Editing a nanobody against a nuclear transport factor 2 domain-containing protein

The target is a nuclear transport factor 2 domain-containing protein from Agaricineae, possibly a single domain of it: MPTRTRQLTSADIGKAKAWVQEMYRMADSNDVRMVPTFIDDNAVLYLSGSQSLTGRLALERLFQWEYGACARINHIIRDISAGQIYVELWVTYQFKNGLQQSFKYVATWHKSPEDQRASRVDLEGDFSQVFQELTTVAGPPPL

The starting binder is a nanobody, numbered sequentially along the chain shown, as is the target: DVQLQASGGGSVQAGGSLRLSCVASQNIPSTNTRGWYRQVPGSQRERVALIKSGDTIYAGSVEGRFTISRDNAKNSIYLQMNNLKPEDSAVYYCRAFKGDFYWGQGTQVTVSS

Structure prediction before any mutation:
């Protein structure tokens, strides 16, 4: 199978790390403008392999719902791989009702080094308790 | 909890090949990340290869020489290592994510010039 991947430089790796760090900094500030900044208009989010949400506007609505239910979200980046950006995360949600959830998950962001926005993100983890608590605080998810 | 058993290490001359195997104690869906890491004494573990839903990620130093694959029926992943170099000598570890990260024990790979 022929490869089309160009060789990644140390500058490419550094840019991928900075991209991830800035994206999660904005997300942790409950700043929904991270979506148009880092996510392509037609991007797809895959949750746990089979569920998907397509399009920047749908993702903006989802993240607005999430941010509205939380006092704080804090992502600790444990590992980053360049190319397809693979990120290992520990995340803590502090909900407005005073409850807290922490768990580990993996995010794979599909973005070439030349692009400013990702075309796909795959989330691997158990978000069921977080979604249940978000629903309790802010009502059912917007889709 | 998931237990991982790695095997297939050994000694080989430069240019040779080895195939590592890692079997999991329970089913791990193909949508969950699995992979291979390696460690040289005095250094931190480094990622060698990952596999998730048919997508693969390789360290630049092994791309084109190593191939990760999966056999779900055997709860196993593999690392085919071709054109081995002395700098590939390390203890190789398999790893899986299923709600948490789990490590196998290492298997030694030694490549002589």
């Amino acid at each position: 199978m022929p490869t089309r991947t160009r060789q990644l430089t140390s500058a490419d790796i550094g840019k991928a790390k900075a991209w991830v760090q800035e994206m999660y900094r904005m997300a942790d500030s409950n700043d929904v403008r991270m979506v148009p900044t880092f996510i392509d208009d037609n991007a797809v989010l895959y949750l746990s392999g089979s569920q998907s949400l397509t399009g920047r506007l749908a993702l903006e609505r989802l993240f607005q719902w999430e941010y509205g239910a939380c006092a704080r979200i804090n992502h600790i980046i444990r590992d980053i791989s360049a190319g397809q950006i693979y990120v290992e995360l520990w995340v803590t949600y502090q909900f407005k009702n005073g409850l807290q959830q922490s768990f580990k998950y993996v995010a794979t962001w599909h973005k070439s080094p030349e692009d400013q926005r990702a075309s796909r993100v795959d989330l691997e983890g158990d978000f069921s308790q977080v979604f249940q608590e978000l629903t309790t605080v802010a009502g059912p998810p917007p889709l | 909890d998931v237990q991982l058993q790695a095997s297939g290490g050994g000694s080989v001359q430069a240019g040779g090949s080895l195939r590592l195997s890692c079997v999991a104690s329970q089913n791990i869906p193909s949508t969950n990340t699995r992979g291979w890491y390696r460690q040289v004494p005095g250094s931190q573990r480094e990622r060698v290869a990952l596999i998730k839903s048919g997508d693969t990620i390789y360290a630049g130093s092994v791309e084109g020489r190593f191939t990760i694959s999966r056999d779900n029926a055997k709860n196993s992943i593999y690392l085919q290592m071709n054109n081995l170099k002395p700098e590939d000598s390390a203890v190789y570890y398999c790893r899986a994510f299923k709600g948490d990260f789990y490590w196998g024990q290492g298997t030694q790979v030694t490549v002589s010039s």

All structures and binding changes here are computational predictions, not measurements.

1. Is predicted binding preserved when the binder's CDR2 loop is edited from G to E at position 54? Result: Yes, essentially preserved. Neither G54 nor E54 keeps a steady contact with the target, so the added negative charge appears to have nothing to attract or repel. Next door, binder D55 comes to rest against target Q84, with no evident benefit. The starting design remains the incumbent, the best design so far and the base for the next candidate.

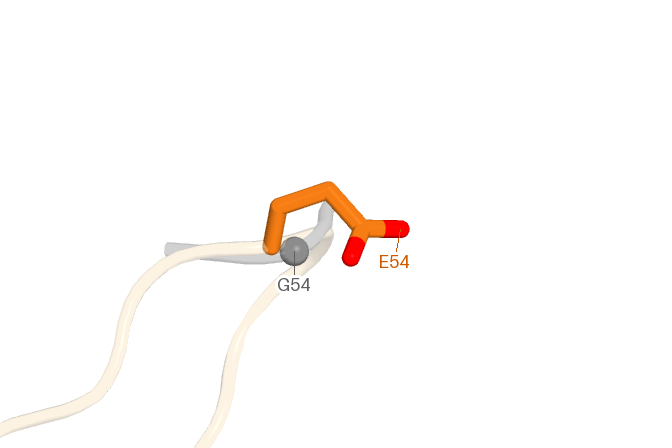
G to E at binder position 54, with no target residue near enough to draw; close-ups show the old side chain in gray, the new one in orange and target residues in blue. Here and below, any dashes link polar atoms that lie close in one sampled model; the discussion ignores those that don't recur across predictions.

2. Is I to H at position 57, in CDR2, bad news for predicted binding? Result: No, it is neutral news. I57 only grazes target S81, Q84 and Y86. Histidine has ring nitrogens that can form hydrogen bonds, and H57 makes one to the backbone of target A82, while binder F101 gains contact with target K104. These additions bring no clear advantage, and the edit is not kept.

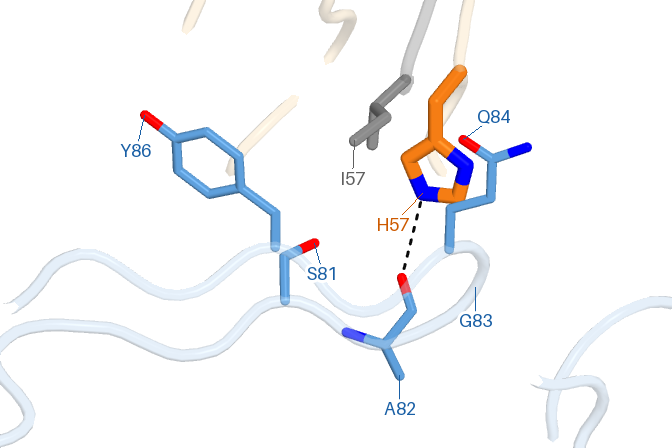
I to H at binder position 57, with target S81, A82, G83, Q84 and Y86.

3. True or false: T to N at position 31, in CDR1, is predicted to impair recognition of the target? Result: False; modelled recognition stays steady. T31 lies against target G49, whereas N31 only brushes G49 and E124. Loosening this contact has no apparent cost, which suggests that it contributes little. The incumbent stays.

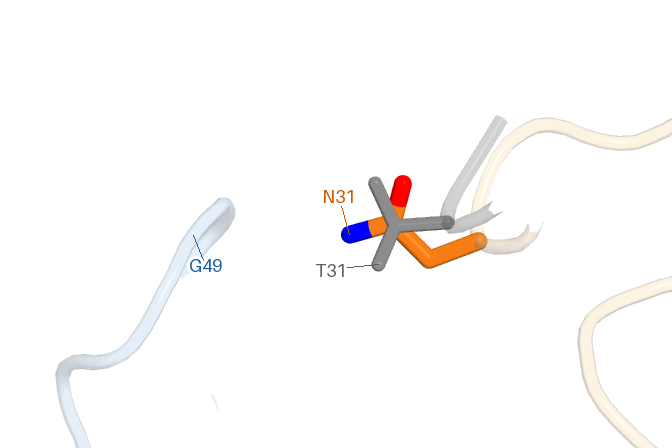
T to N at binder position 31, beside target G49.

4. Which label fits the predicted effect of F to I at position 97, in CDR3: beneficial, detrimental or neutral? Result: Beneficial. F97 spreads across target K104, Y105, V106 and E124, while the smaller I97 touches only V106 and E124. The rest of the interface shifts as well. Binder Y37 gains a hydrogen bond to target E88, binder K52 settles against target D122, and binder D55 hydrogen-bonds to target Q84. In exchange, binder T33 leaves target Y86, binder R47 loses its hydrogen bond to target S81, and binder D100 loses its salt bridge to target K104. A compact, branched side chain plausibly suits the nonpolar V106 and lets the nanobody seat itself better. This candidate becomes the incumbent.

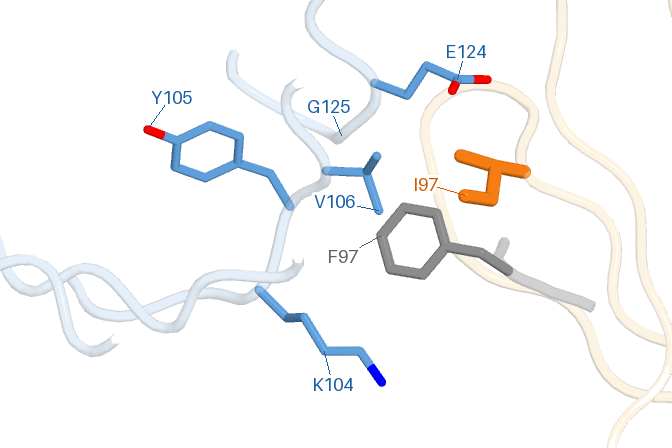
F to I at binder position 97, with target K104, Y105, V106, E124 and G125.

5. With I97 in place, does I to H at position 57 make a weaker or stronger predicted partner for the target? Result: Much weaker, it appears. In the incumbent, I57 now rests against target S81 and Y86. With H57, the model cannot place the nanobody reliably, so there are no new contacts to explain the drop. The same edit is neutral in the starting design, so its effect seems to depend on the rest of the binder. I57 stays.

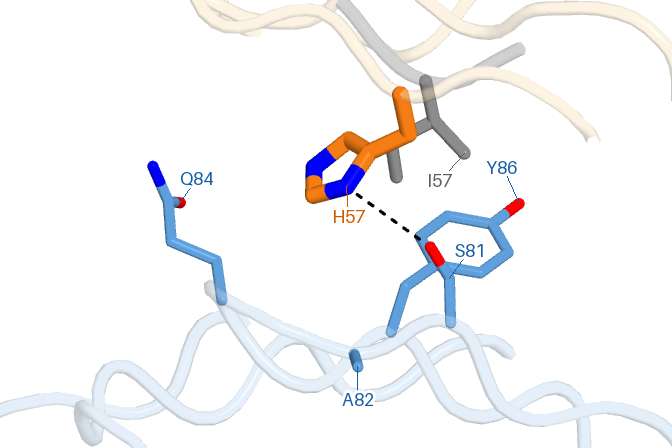
I to H at binder position 57 in the design carrying I97, with target S81, A82, Q84 and Y86.

6. Would ordering G to D at position 99, in CDR3, be expected to give a better binder than the incumbent? Result: No, the prediction is a far worse one. The backbone of G99 hydrogen-bonds to the backbone of target D126, and the D99 candidate has no dependable bound arrangement. Glycine allows close approaches and backbone angles that other residues find difficult, so a side chain may disturb the loop here. A negative charge beside D126 could add to the trouble. The edit is dropped.

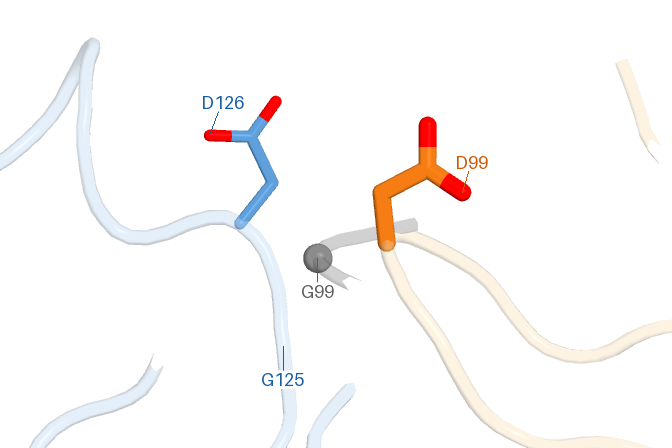
G to D at binder position 99, with target G125 and D126.

7. Does predicted binding hold up after D to K at position 100, in CDR3? Result: It holds up and improves. In the incumbent, D100 has lost its original salt bridge and sits near target D126, negative beside negative. K100 removes that pairing but makes only glancing contact with D126. The gain therefore probably comes from relieving repulsion, as no new salt bridge appears. This candidate, carrying I97 and K100, is the new incumbent.

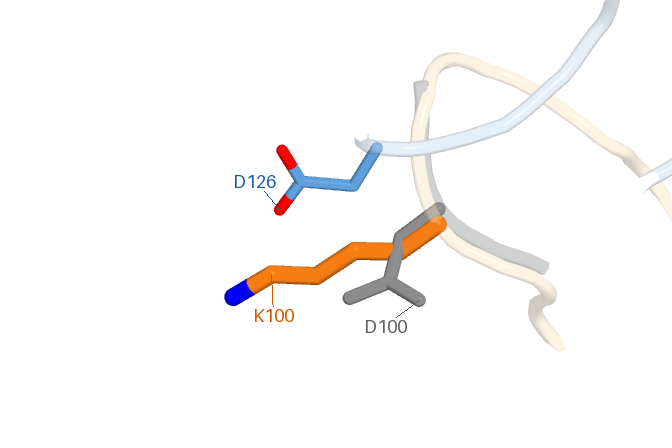
D to K at binder position 100, beside target D126.

8. Does F to T at position 101, in CDR3, spell trouble for predicted binding? Result: Yes, modelled binding suffers badly. The F101 ring lies across K104, Y105 and V106 on one of the target's strands. With T101, no trustworthy complex emerges. Threonine is short and partly polar, and likely cannot replace the broad nonpolar surface of the ring. The incumbent keeps F101.

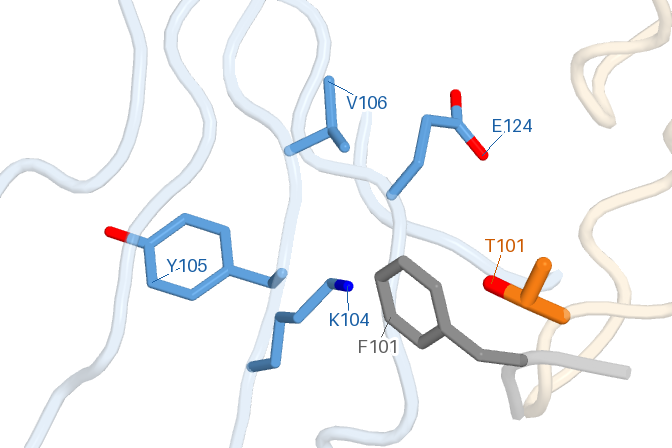
F to T at binder position 101, with target K104, Y105, V106 and E124.

9. Is it true that L to E at position 50, in CDR2, would impair recognition in the model? Result: True, and severely. L50 presses against target Y86. E50 hydrogen-bonds to that tyrosine instead, and binder R47 regains its hydrogen bond to target S81. The likely problem is that nonpolar contact with an aromatic ring gives way to a charged group, which is costly to pull out of water. The added hydrogen bonds do not appear to repay that cost, and L50 stays.

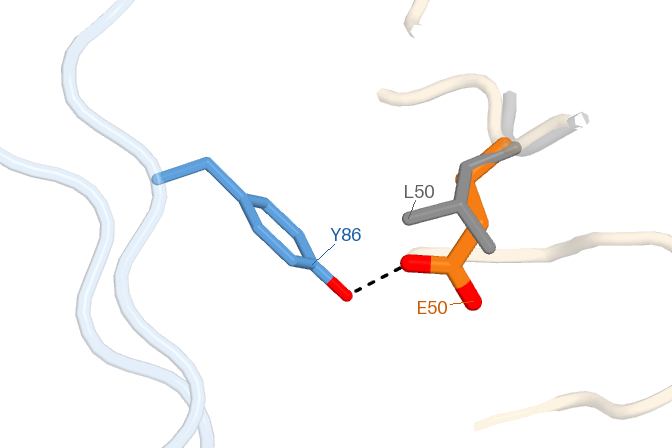
L to E at binder position 50, beside target Y86.

10. Beneficial, detrimental or neutral: what is the prediction for G to S at position 99? Result: Strongly detrimental. S99 keeps the backbone hydrogen bond that G99 makes with target D126, so the contacts do not explain the loss. Since small, uncharged serine fares badly just as aspartate does, charge cannot be the whole story at this position. A reasonable inference is that the loop needs glycine's flexibility or its lack of a side chain. The incumbent is unchanged.

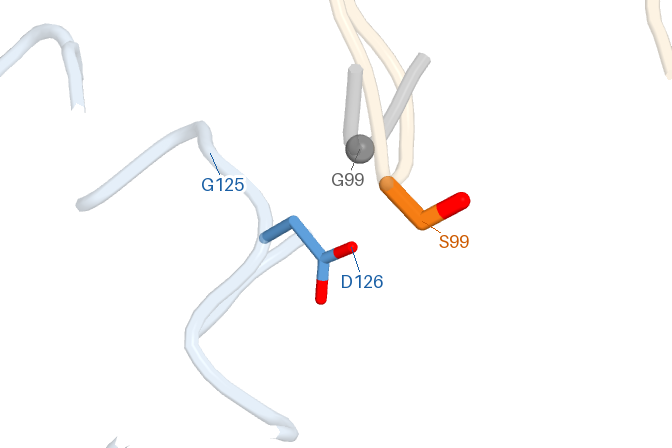
G to S at binder position 99, with target G125 and D126.

11. With both I97 and K100 in place, is I to H at position 57 predicted to make a weaker or stronger partner? Result: Stronger, it appears. H57 keeps the isoleucine's close contact with target S81 and Y86, and adds hydrogen bonds to S81 and to the backbone of target A82 and Q84. Binder D55 gives up its hydrogen bond to Q84. Histidine seems to suit this junction of strand and loop because it offers both a flat ring and polar atoms. This candidate differs from candidate 5 only by K100, though the contacts do not show why that change matters so much to position 57. H57 joins I97 and K100 in the incumbent.

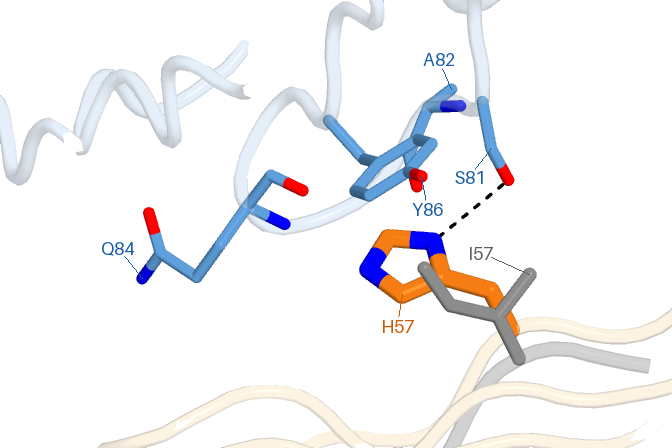
I to H at binder position 57 in the design carrying I97 and K100, with target S81, A82, Q84 and Y86.

12. Going by the predictions, would I to Y at position 97 be a better binder to order? Result: No, a much worse one. I97 touches target V106 and E124. Y97 keeps E124 but leaves V106 for G125, hydrogen-bonding to its backbone. Binder G99 loses its backbone bond to target D126, and binder F101 trades contact with target K104 for E124. Binder Y37 gains a hydrogen bond to target Y86 and binder R95 is no longer near the like-charged K104, but neither change rescues the candidate. The large ring probably displaces CDR3, which fits the earlier preference for isoleucine over phenylalanine. I97 is retained.

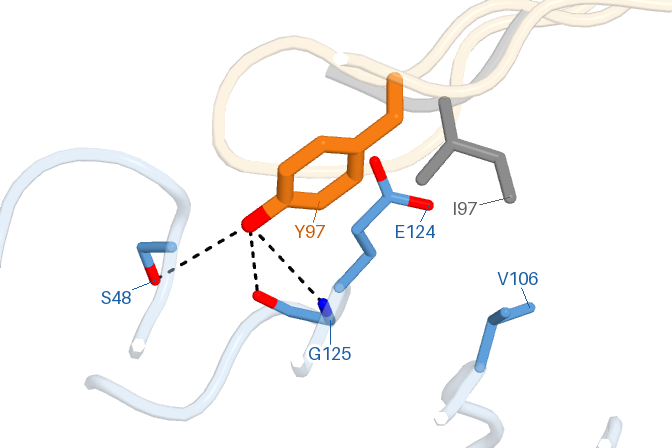
I to Y at binder position 97, with target S48, V106, E124 and G125.

13. Is computed binding preserved with F to L at position 101? Result: No, it is greatly reduced. F101 covers target K104, Y105 and V106, whereas L101 reaches only K104. Elsewhere, binder K52 gains a salt bridge to target E124, and binder R95 moves clear of target K104. At target Q84, binder D55 regains its hydrogen bond, while binder H57 swaps its bond to the backbone for simple contact. Taken with the threonine result, this suggests that being nonpolar is not enough at position 101 and that the size and flatness of the ring matter. The edit is discarded.

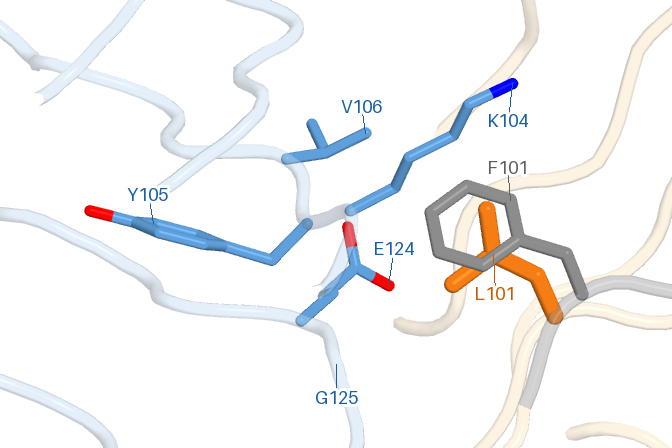
F to L at binder position 101, with target K104, Y105, V106, E124 and G125.

14. Is H to N at position 57 bad news in the model? Result: Yes, predicted binding suffers. N57 keeps the hydrogen bond to target S81, but loses the histidine's snug fit against S81 and Y86 and its bonds to the backbone of A82 and Q84. Asparagine has polar atoms but no ring, and it seems too small to do the whole job. H57 remains in the incumbent.

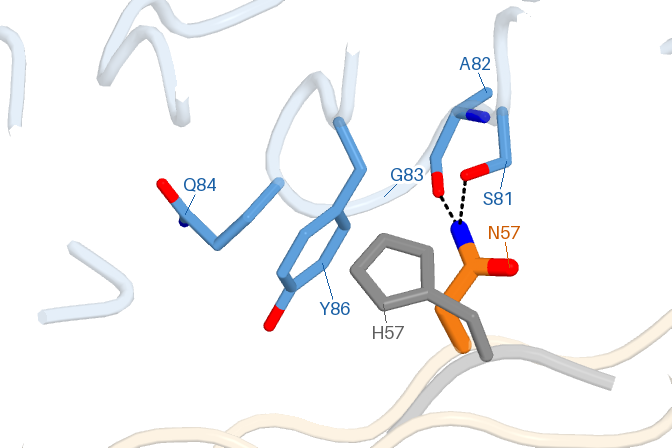
H to N at binder position 57, with target S81, A82, G83, Q84 and Y86.

15. True or false: L to V at position 50 is expected to impair recognition? Result: False; predicted recognition is about the same. Like L50, V50 rests against target Y86. Binder Y37 gains a hydrogen bond to Y86 and close contact with target E88, and binder R47 also meets Y86. Binder F101 loses touch with target V106, and binder R95 is no longer close to target K104. These shifts appear to balance out. Set beside the glutamate result, this suggests that nonpolar character matters more than exact length here. With no clear gain, the incumbent keeps L50.

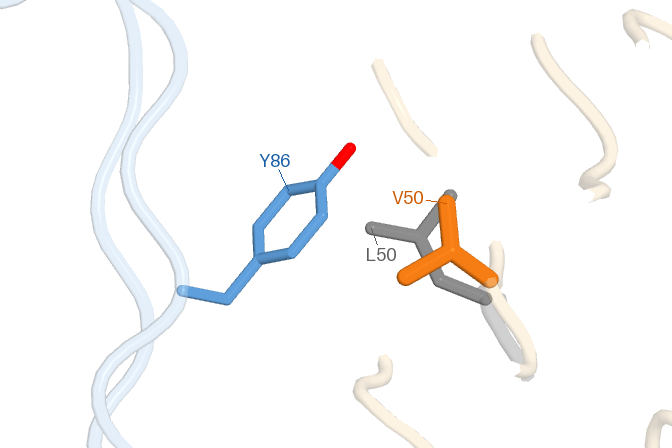
L to V at binder position 50, beside target Y86.

16. Is H to F at position 57 predicted to be beneficial, detrimental or neutral? Result: Detrimental. F57 still lies against target S81 and Y86, but its ring lacks histidine's nitrogens, and the hydrogen bonds to S81 and the backbone of A82 and Q84 disappear. A salt bridge gained between binder K52 and target E124 does not make up the difference. Phenylalanine keeps the packing and asparagine keeps some of the hydrogen bonding, so the position appears to reward having both. The incumbent stands.

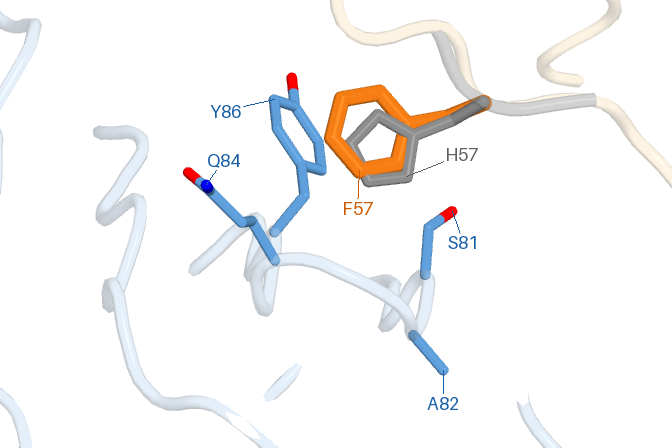
H to F at binder position 57, with target S81, A82, Q84 and Y86.

The best design overall is candidate 11, which carries F to I at position 97, D to K at position 100 and I to H at position 57. It is predicted to bind far better than the starting nanobody, and its interface is modelled with confidence.

Its sequence is: DVQLQASGGGSVQAGGSLRLSCVASQNIPSTNTRGWYRQVPGSQRERVALIKSGDTHYAGSVEGRFTISRDNAKNSIYLQMNNLKPEDSAVYYCRAIKGKFYWGQGTQVTVSS

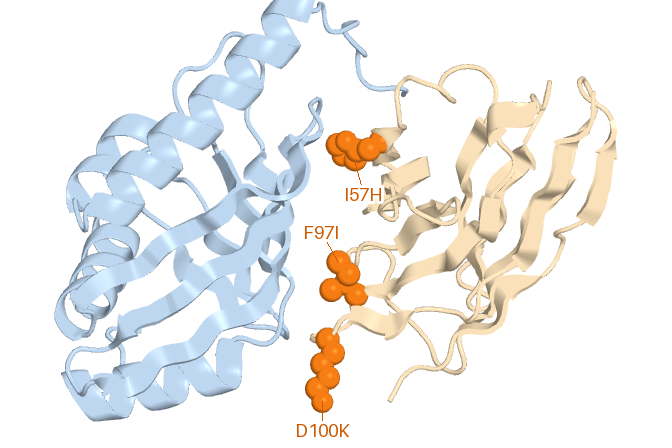
The whole final complex, with the target in pale blue, the binder in pale orange and the side chains that differ from the start as orange spheres.

Against this target, the predictions favor a binder that covers the strand surface around Y86 and V106 with well-fitted side chains and hydrogen-bonds to the adjoining loops. In CDR3, they favor compact isoleucine at position 97 against target V106 and E124, and phenylalanine at 101 across target K104, Y105 and V106. Near target D126, they favor glycine at 99 and lysine over aspartate at 100. In CDR2, position 50 does well with leucine or valine against target Y86. Position 57 does best with histidine, which both packs and hydrogen-bonds around target S81 to Y86, but that advantage appears only once I97 and K100 are both present.

The target's acidic residues also find partners in the final model. Binder R47, K52 and R95 form salt bridges with target D79, D122 and E88 respectively, while binder T33 and Y37 hydrogen-bond to target E124 and E88. No candidate edits these binder positions, so their importance is inferred from contacts alone. The edits at positions 31 and 54 make little predicted difference.

The predictions argue against an aromatic ring at 97, a side chain at 99, a negative charge at 50 or 100, and a smaller residue at 101. They also warn against judging an edit by the hydrogen bonds it adds, since E50 and Y97 both add some and are expected to bind far worse.